# Designing a minibinder against the RNA-binding protein YhbY

The target is YhbY from Lactobacillaceae, an RNA-binding protein involved in ribosome assembly. The site combines a basic helix, carrying the target's K6, R9, R12 and R14, with a neighboring strand that carries Q76 and I78. All structures and outcomes here are computed rather than measured, so real binding may differ.

Target sequence: MKLTGKQKRFLRARANRLRPIFEIGKNGPSAVWLTEIQRALASRELIKVNVLQNSATSLADIQTYIETNSDVVVVQTIGKTLILFKPSNHQNHQEISKKVFSI

Starting binder, 74 residues: GIYFEGETSYLFLERDDEEYVLEIDPDGKIYKTSDGEFDPDAEYEAFLSDEDGNERKLTLEEALKIVEEYERQQ

Here is the predicted structure of the unmutated complex.
Amino acid sequence: MKLTGKQKRFLRARANRLRPIFEIGKNGPSAVWLTEIQRALASRELIKVNVLQNSATSLADIQTYIETNSDVVVVQTIGKTLILFKPSNHQNHQEISKKVFSI
Amino acid sequence: GIYFEGETSYLFLERDDEEYVLEIDPDGKIYKTSDGEFDPDAEYEAFLSDEDGNERKLTLEEALKIVEEYERQQ
Repeated sequence: MKLTGKQKRFLRARANRLRPIFEIGKNGPSAVWLTEIQRALASRELIKVNVLQNSATSLADIQTYIETNSDVVVVQTIGKTLILFKPSNHQNHQEISKKVFSI
Repeated sequence: GIYFEGETSYLFLERDDEEYVLEIDPDGKIYKTSDGEFDPDAEYEAFLSDEDGNERKLTLEEALKIVEEYERQQ
């Protein structure tokens, strides 16, 4: 999925108020971890992931892993966080996707 | 837009269809740019997005003032 510049800026602004709910540490990303990420996105649509200082995996490698193994959108990597987006299939959890796709 | 993470503010600027990211420390000093040399005299634009996706365009000076005010309140 490709986001326009305006859509990307909107999602970044929304993410500014979020606290990270997932972390990546020494063991890096995994299939189980990515499954949990996608479960969270099914209700939240937009989340932050924090990369701990003991991580051996770079933000770029984590982004590549996510993009290679899922349809999750990496909106931005910044500082030590990744901002992730996936539209929900559940009608009552689509507030963000309905707004971003109307832009 | 403006993004806050820990003690660092990140200011996303645009010029000539290129995006630039400034990292601004708590005392207001700019200590990193992601895409080369930062030219404070160039005409950059920042965009603030509201909850409905409406954007407000700011000059560099206006955006830096917002960052300064936010950091003062922390």

Each variant makes one substitution in the current lead, the best design up to that point, and is compared with it.

## D50→N

In our computational screen, D50→N is predicted to weaken binding severely. The binder's D50, on strand 4, only grazes the target's F10, yet with asparagine there is no reliable pose. That faint contact does not explain the result, though losing a negative charge near a basic helix may contribute. The starting design remains the current lead.

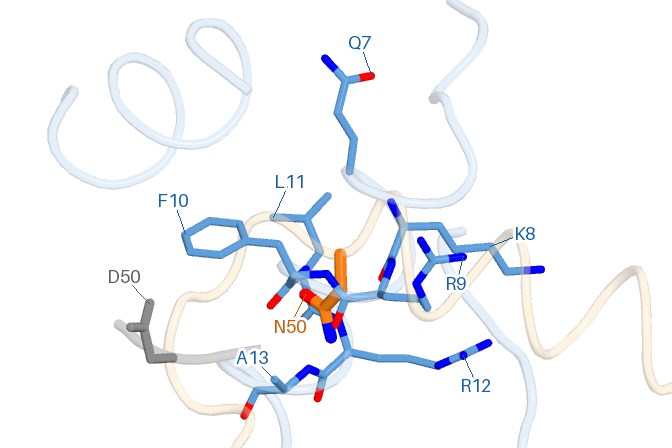
D50→N laid onto the earlier pose near target residues Q7 to A13, with the old side chain gray, the new one orange and the target's residues blue. Throughout, dashed lines are the polar contacts of just the one model drawn; a bond that most other predictions lack is treated as absent in the text.

## F12→P

Next comes F12→P, on binder strand 1, which lowers predicted binding. Phenylalanine lies against the target's R12, Q76 and I78, whereas proline just brushes Q76. The binder's Y3 also trades its hydrogen bond with the target's K48 for one with T81. Proline covers little surface and lacks the backbone NH used in strand pairing, so both packing and sheet may suffer. F12 stays.

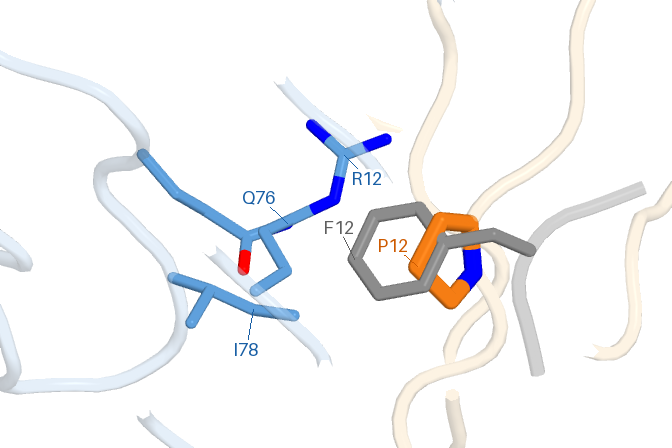
F12→P with the target's R12, Q76 and I78.

## E55→Q

One would expect the E55→Q variant to bind more weakly than the current lead. On binder strand 5, glutamate rests against the target's K6 and forms a salt bridge with R9. Glutamine touches both, hydrogen bonding to R9 and the K6 backbone, but it is neutral. Those bonds apparently cannot replace the charge pair, and the substitution is dropped.

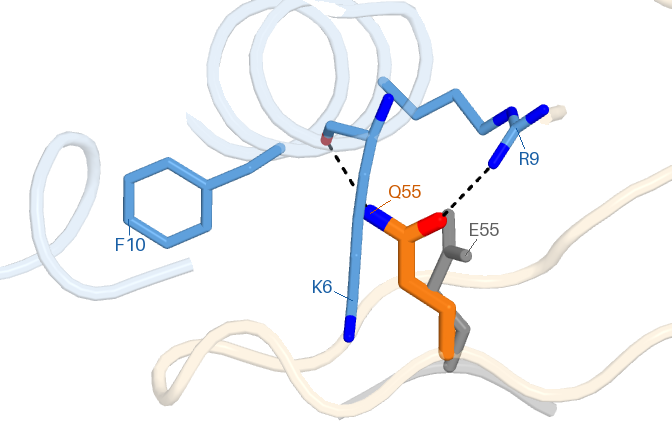
E55→Q with the target's K6, R9 and F10.

## Y3→F

Y3→F is predicted to strengthen binding. In the binder's N-terminal loop, tyrosine contacts the target's N16, K48, I78 and I83 and hydrogen bonds to K48. Phenylalanine gives up that bond and the N16 contact, keeps the other packing and adds T81. Nearby, the binder's E5 settles against the target's G79 and K80, bonding to the K80 backbone.

A ring without a hydroxyl may sit more comfortably beside the isoleucines, letting the loop adjust. This variant becomes the current lead.

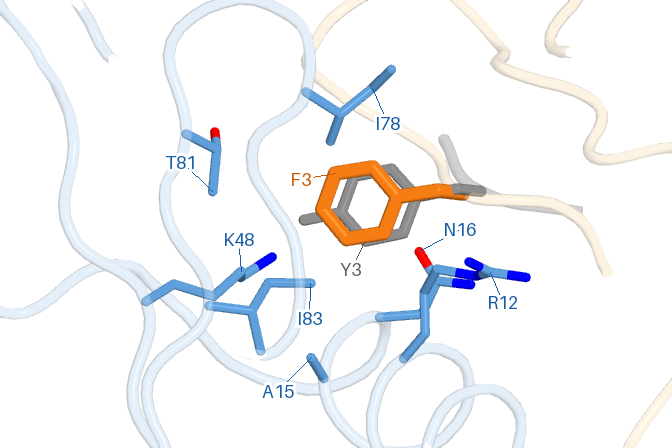
Y3→F among target residues including N16, K48, I78, T81 and I83.

## F12→W

With F12→W, modelled binding is greatly diminished. Tryptophan meets the same target residues as phenylalanine: R12, Q76 and I78. The differences lie elsewhere. The binder's I2 loses its backbone hydrogen bond to the target's N16 and F3 leaves I83, although binder V21 and E51 gain packing. The larger ring may nudge the N-terminal loop out of place, so F12 is kept.

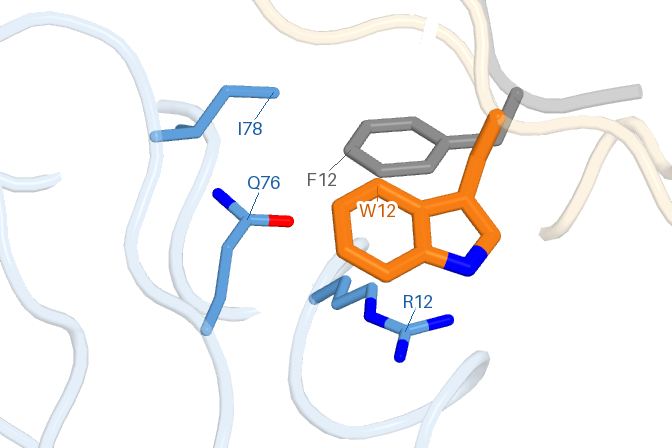
F12→W with the target's R12, Q76 and I78.

## T33→V

The T33→V variant should, by prediction, bind more tightly than the current lead. Threonine in this binder loop has no consistent contact with the target, while valine lightly touches the target's I78. Swapping a hydroxyl for a methyl preserves the branched shape and plausibly suits a nonpolar neighbor, though so light a contact is a thin explanation. V33 is carried forward with F3.

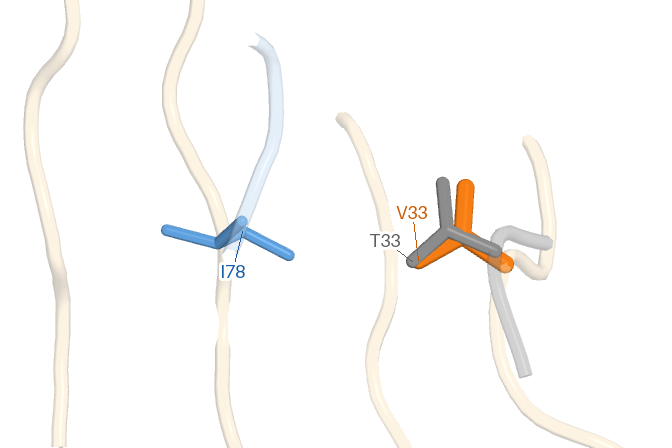
T33→V with the target's I78.

## S49→I

Our screen predicts weaker binding for S49→I. Serine on binder strand 4 skims the target's R9, F10 and A13, and isoleucine packs against all of them. The fuller contact does not account for the loss. Possibly a bulky, branched side chain crowds the helix where a small one fits. S49 remains.

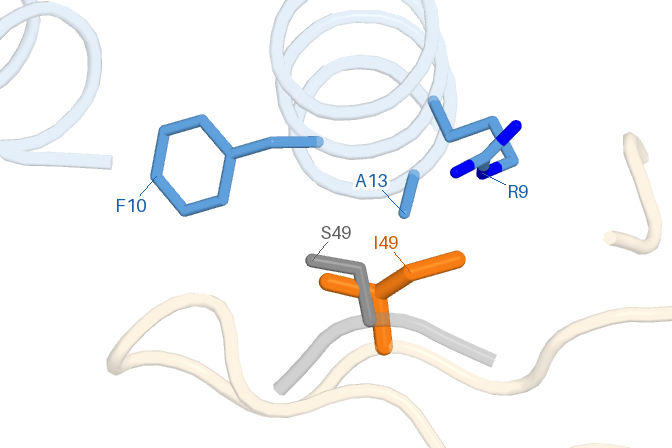
S49→I with the target's R9, F10 and A13.

## V33→I

Here the substitution is V33→I, and computed binding is diminished by it. Like valine, isoleucine makes only glancing contact with the target's I78. The extra carbon buys no new packing, and the contacts give no clear reason for the decline. The current lead keeps valine.

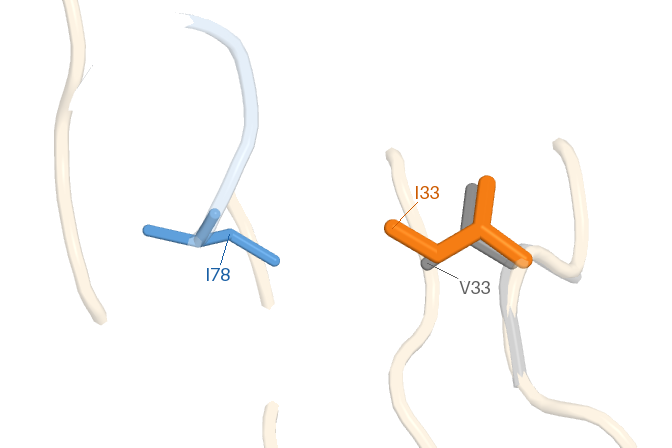
V33→I with the target's I78.

## Y10→E

One would expect much weaker binding from Y10→E. Tyrosine on binder strand 1 covers the target's I78 and G79. Glutamate instead sits against the target's A13 and hydrogen bonds to N16, while the binder's V33 also comes to rest on N16. The new charge finds no salt bridge, and the loss of a broad aromatic surface is probably costly. Y10 is retained.

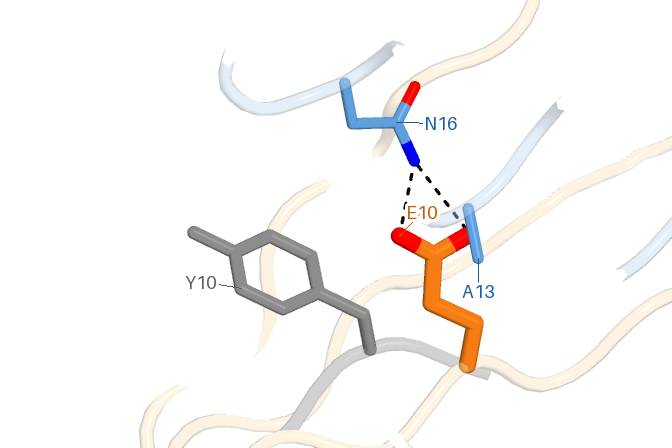
Y10→E with the target's A13 and N16, the old binder laid onto the new pose.

## E55→D

E55→D is predicted to weaken binding. Aspartate preserves the salt bridge to the target's R9 but, being a carbon shorter, no longer lies against K6. Taken with the glutamine variant, this suggests that binder position 55 needs both charge and reach. Glutamate stays.

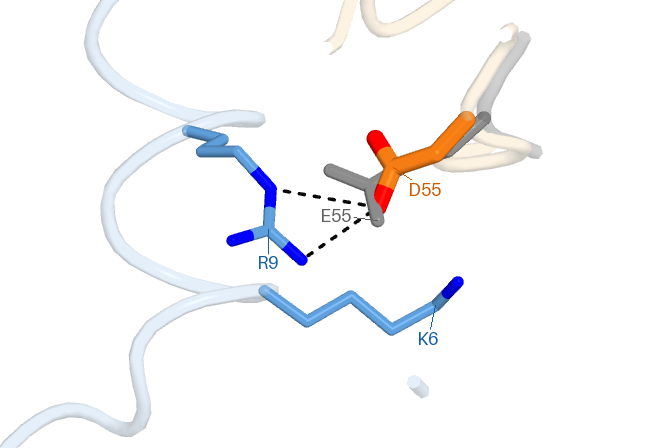
E55→D with the target's K6 and R9.

## F12→E

For F12→E, predicted binding falls sharply. Glutamate looks well matched, packing and forming a salt bridge with the target's R12 and hydrogen bonding to Q76, but it loses phenylalanine's contact with I78. Polar bonds must compete with water and may not repay the loss of a ring. Since proline and tryptophan also fare worse, the site seems to favor an aromatic of phenylalanine's size, and F12 stays.

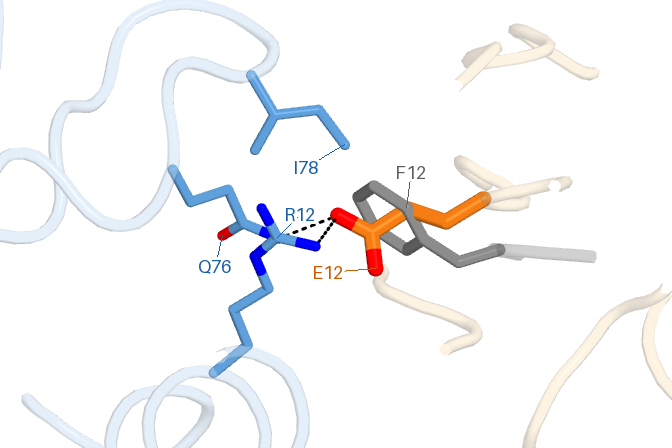
F12→E with the target's R12, Q76 and I78.

## T8→P

The T8→P variant is expected to bind more tightly than the current lead. Threonine in this binder loop has no lasting target contact, whereas proline packs against the target's R17. The binder's E23 and D25, on strand 2, also gain salt bridges with R17, and V33 meets the target's N16.

Proline restricts the backbone and may hold the loop in a shape that lets these acids reach the arginine, so the benefit could be largely indirect. P8 joins F3 and V33 in the current lead.

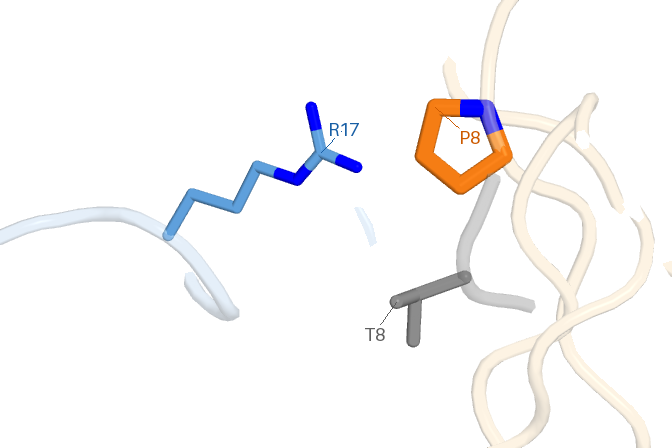
T8→P with the target's R17, the old binder laid onto the new pose.

## D52→P

In the screen, D52→P is predicted to weaken binding greatly. In the current lead, this binder loop aspartate forms a salt bridge with the target's R14 and a backbone hydrogen bond with K99. With proline, the binder takes a different pose, and position 52 only brushes the target's N16 and K48. Proline removes the charge and constrains the loop, and either could be responsible. D52 is kept.

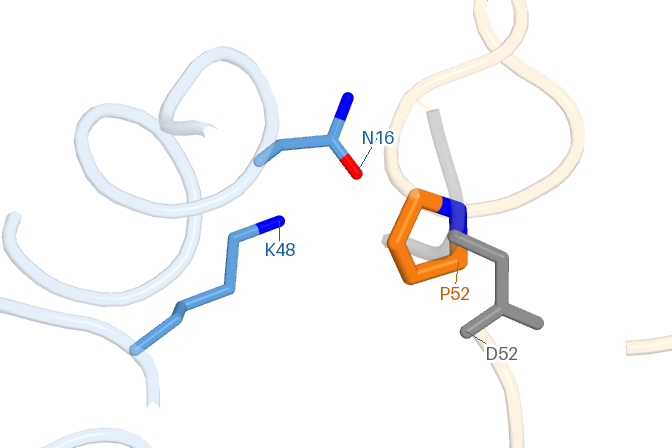
D52→P with the target's N16 and K48, the old binder laid onto the new pose.

## F47→K

Here F47→K is examined, and modelled binding is severely diminished. Phenylalanine on binder strand 4 lies against the target's R9, and aromatic rings generally pair well with arginine's flat, charged end. Lysine removes the ring and brings a like charge near R9. No dependable pose emerges, so the current lead stands.

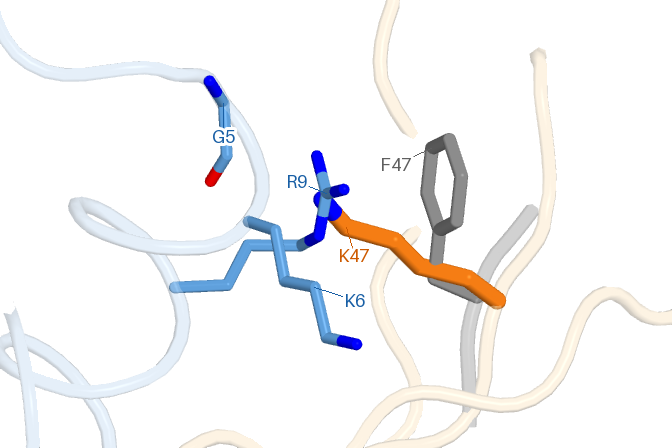
F47→K laid onto the earlier pose, with the target's G5, K6 and R9.

## F47→D

One would expect F47→D to bind far more weakly than the current lead. Aspartate could in principle pair with the target's R9, where phenylalanine packs, but again the binder finds no convincing pose. As both charges fare badly, the likelier cause is loss of the ring, whether for covering R9 or supporting the binder's own sheet. F47 remains.

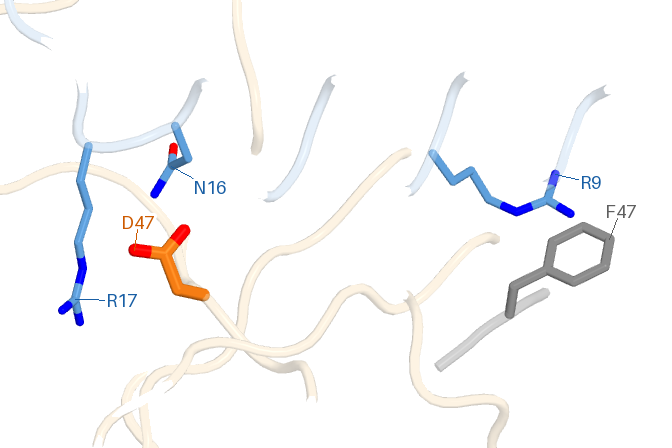
F47→D laid onto the earlier pose, with the target's R9, N16 and R17.

## V33→F

V33→F is predicted to weaken binding substantially. In the current lead, valine rests on the target's N16 and makes a backbone hydrogen bond with R12. Phenylalanine reaches N16 and I78 but loses that bond. The binder's P8, E23 and D25 also lose hold of the target's R17, which pairs with binder E51 instead.

The ring seems to shift the interface. Together with the isoleucine result, this suggests little room for anything larger than valine, which is retained.

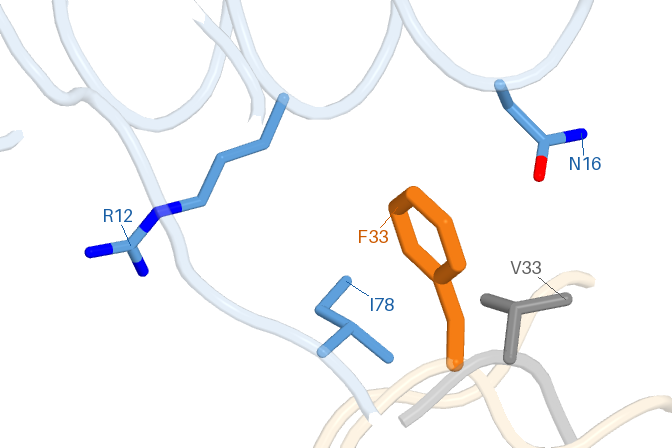
V33→F with the target's R12, N16 and I78.

## E55→Y

With E55→Y, computed binding drops steeply. The binder's glutamate now packs against the target's K6 and R9 and holds R9 in a salt bridge. Tyrosine packs and hydrogen bonds with K6 but loses R9 altogether. This again points to a need for a long acidic side chain, and E55 stays.

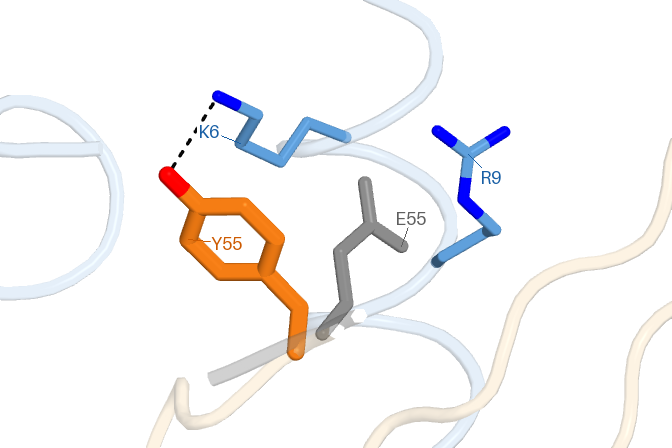
E55→Y with the target's K6 and R9.

## The final design

The best design carries Y3→F, T8→P and T33→V. It is predicted to bind far better than the start, with a confidently modelled interface.

Final sequence: GIFFEGEPSYLFLERDDEEYVLEIDPDGKIYKVSDGEFDPDAEYEAFLSDEDGNERKLTLEEALKIVEEYERQQ

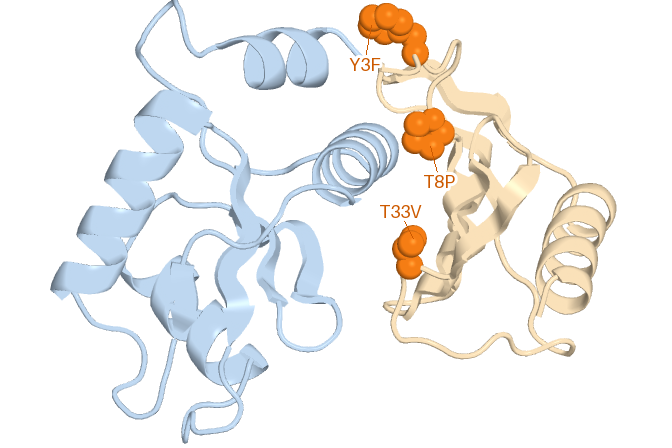
The final complex, with the target pale blue, the binder pale orange and the side chains that differ from the start as orange spheres.

## What the predictions favor at this site

The predictions favor acids and aromatic rings arranged around the target's arginines. In the final model, the binder's E14 and E55 pair with the target's R9, E19 with R12, D52 with R14, and E23 and D25 with R17. Of these, only positions 52 and 55 are varied: aspartate is preferred to proline at 52, and glutamate offers the best mix of charge and length at 55. Aspartate is also favored over asparagine at 50, despite little direct contact.

The binder's rings look just as important, with F47 on the target's R9, F12 on R9 and R12, and Y10 on A13 and N16. Phenylalanine is favored over tyrosine at binder position 3, though it is not among the final contacts. Compact residues suit the other positions: proline at 8 beside the target's R17, valine at 33 beside N16, and serine at 49.

The predictions argue against replacing the rings at 10, 12 or 47 with charges, adding bulk at 12, 33 or 49, and placing proline at 12 or 52. A new contact is worth judging by what the rest of the interface gives up for it.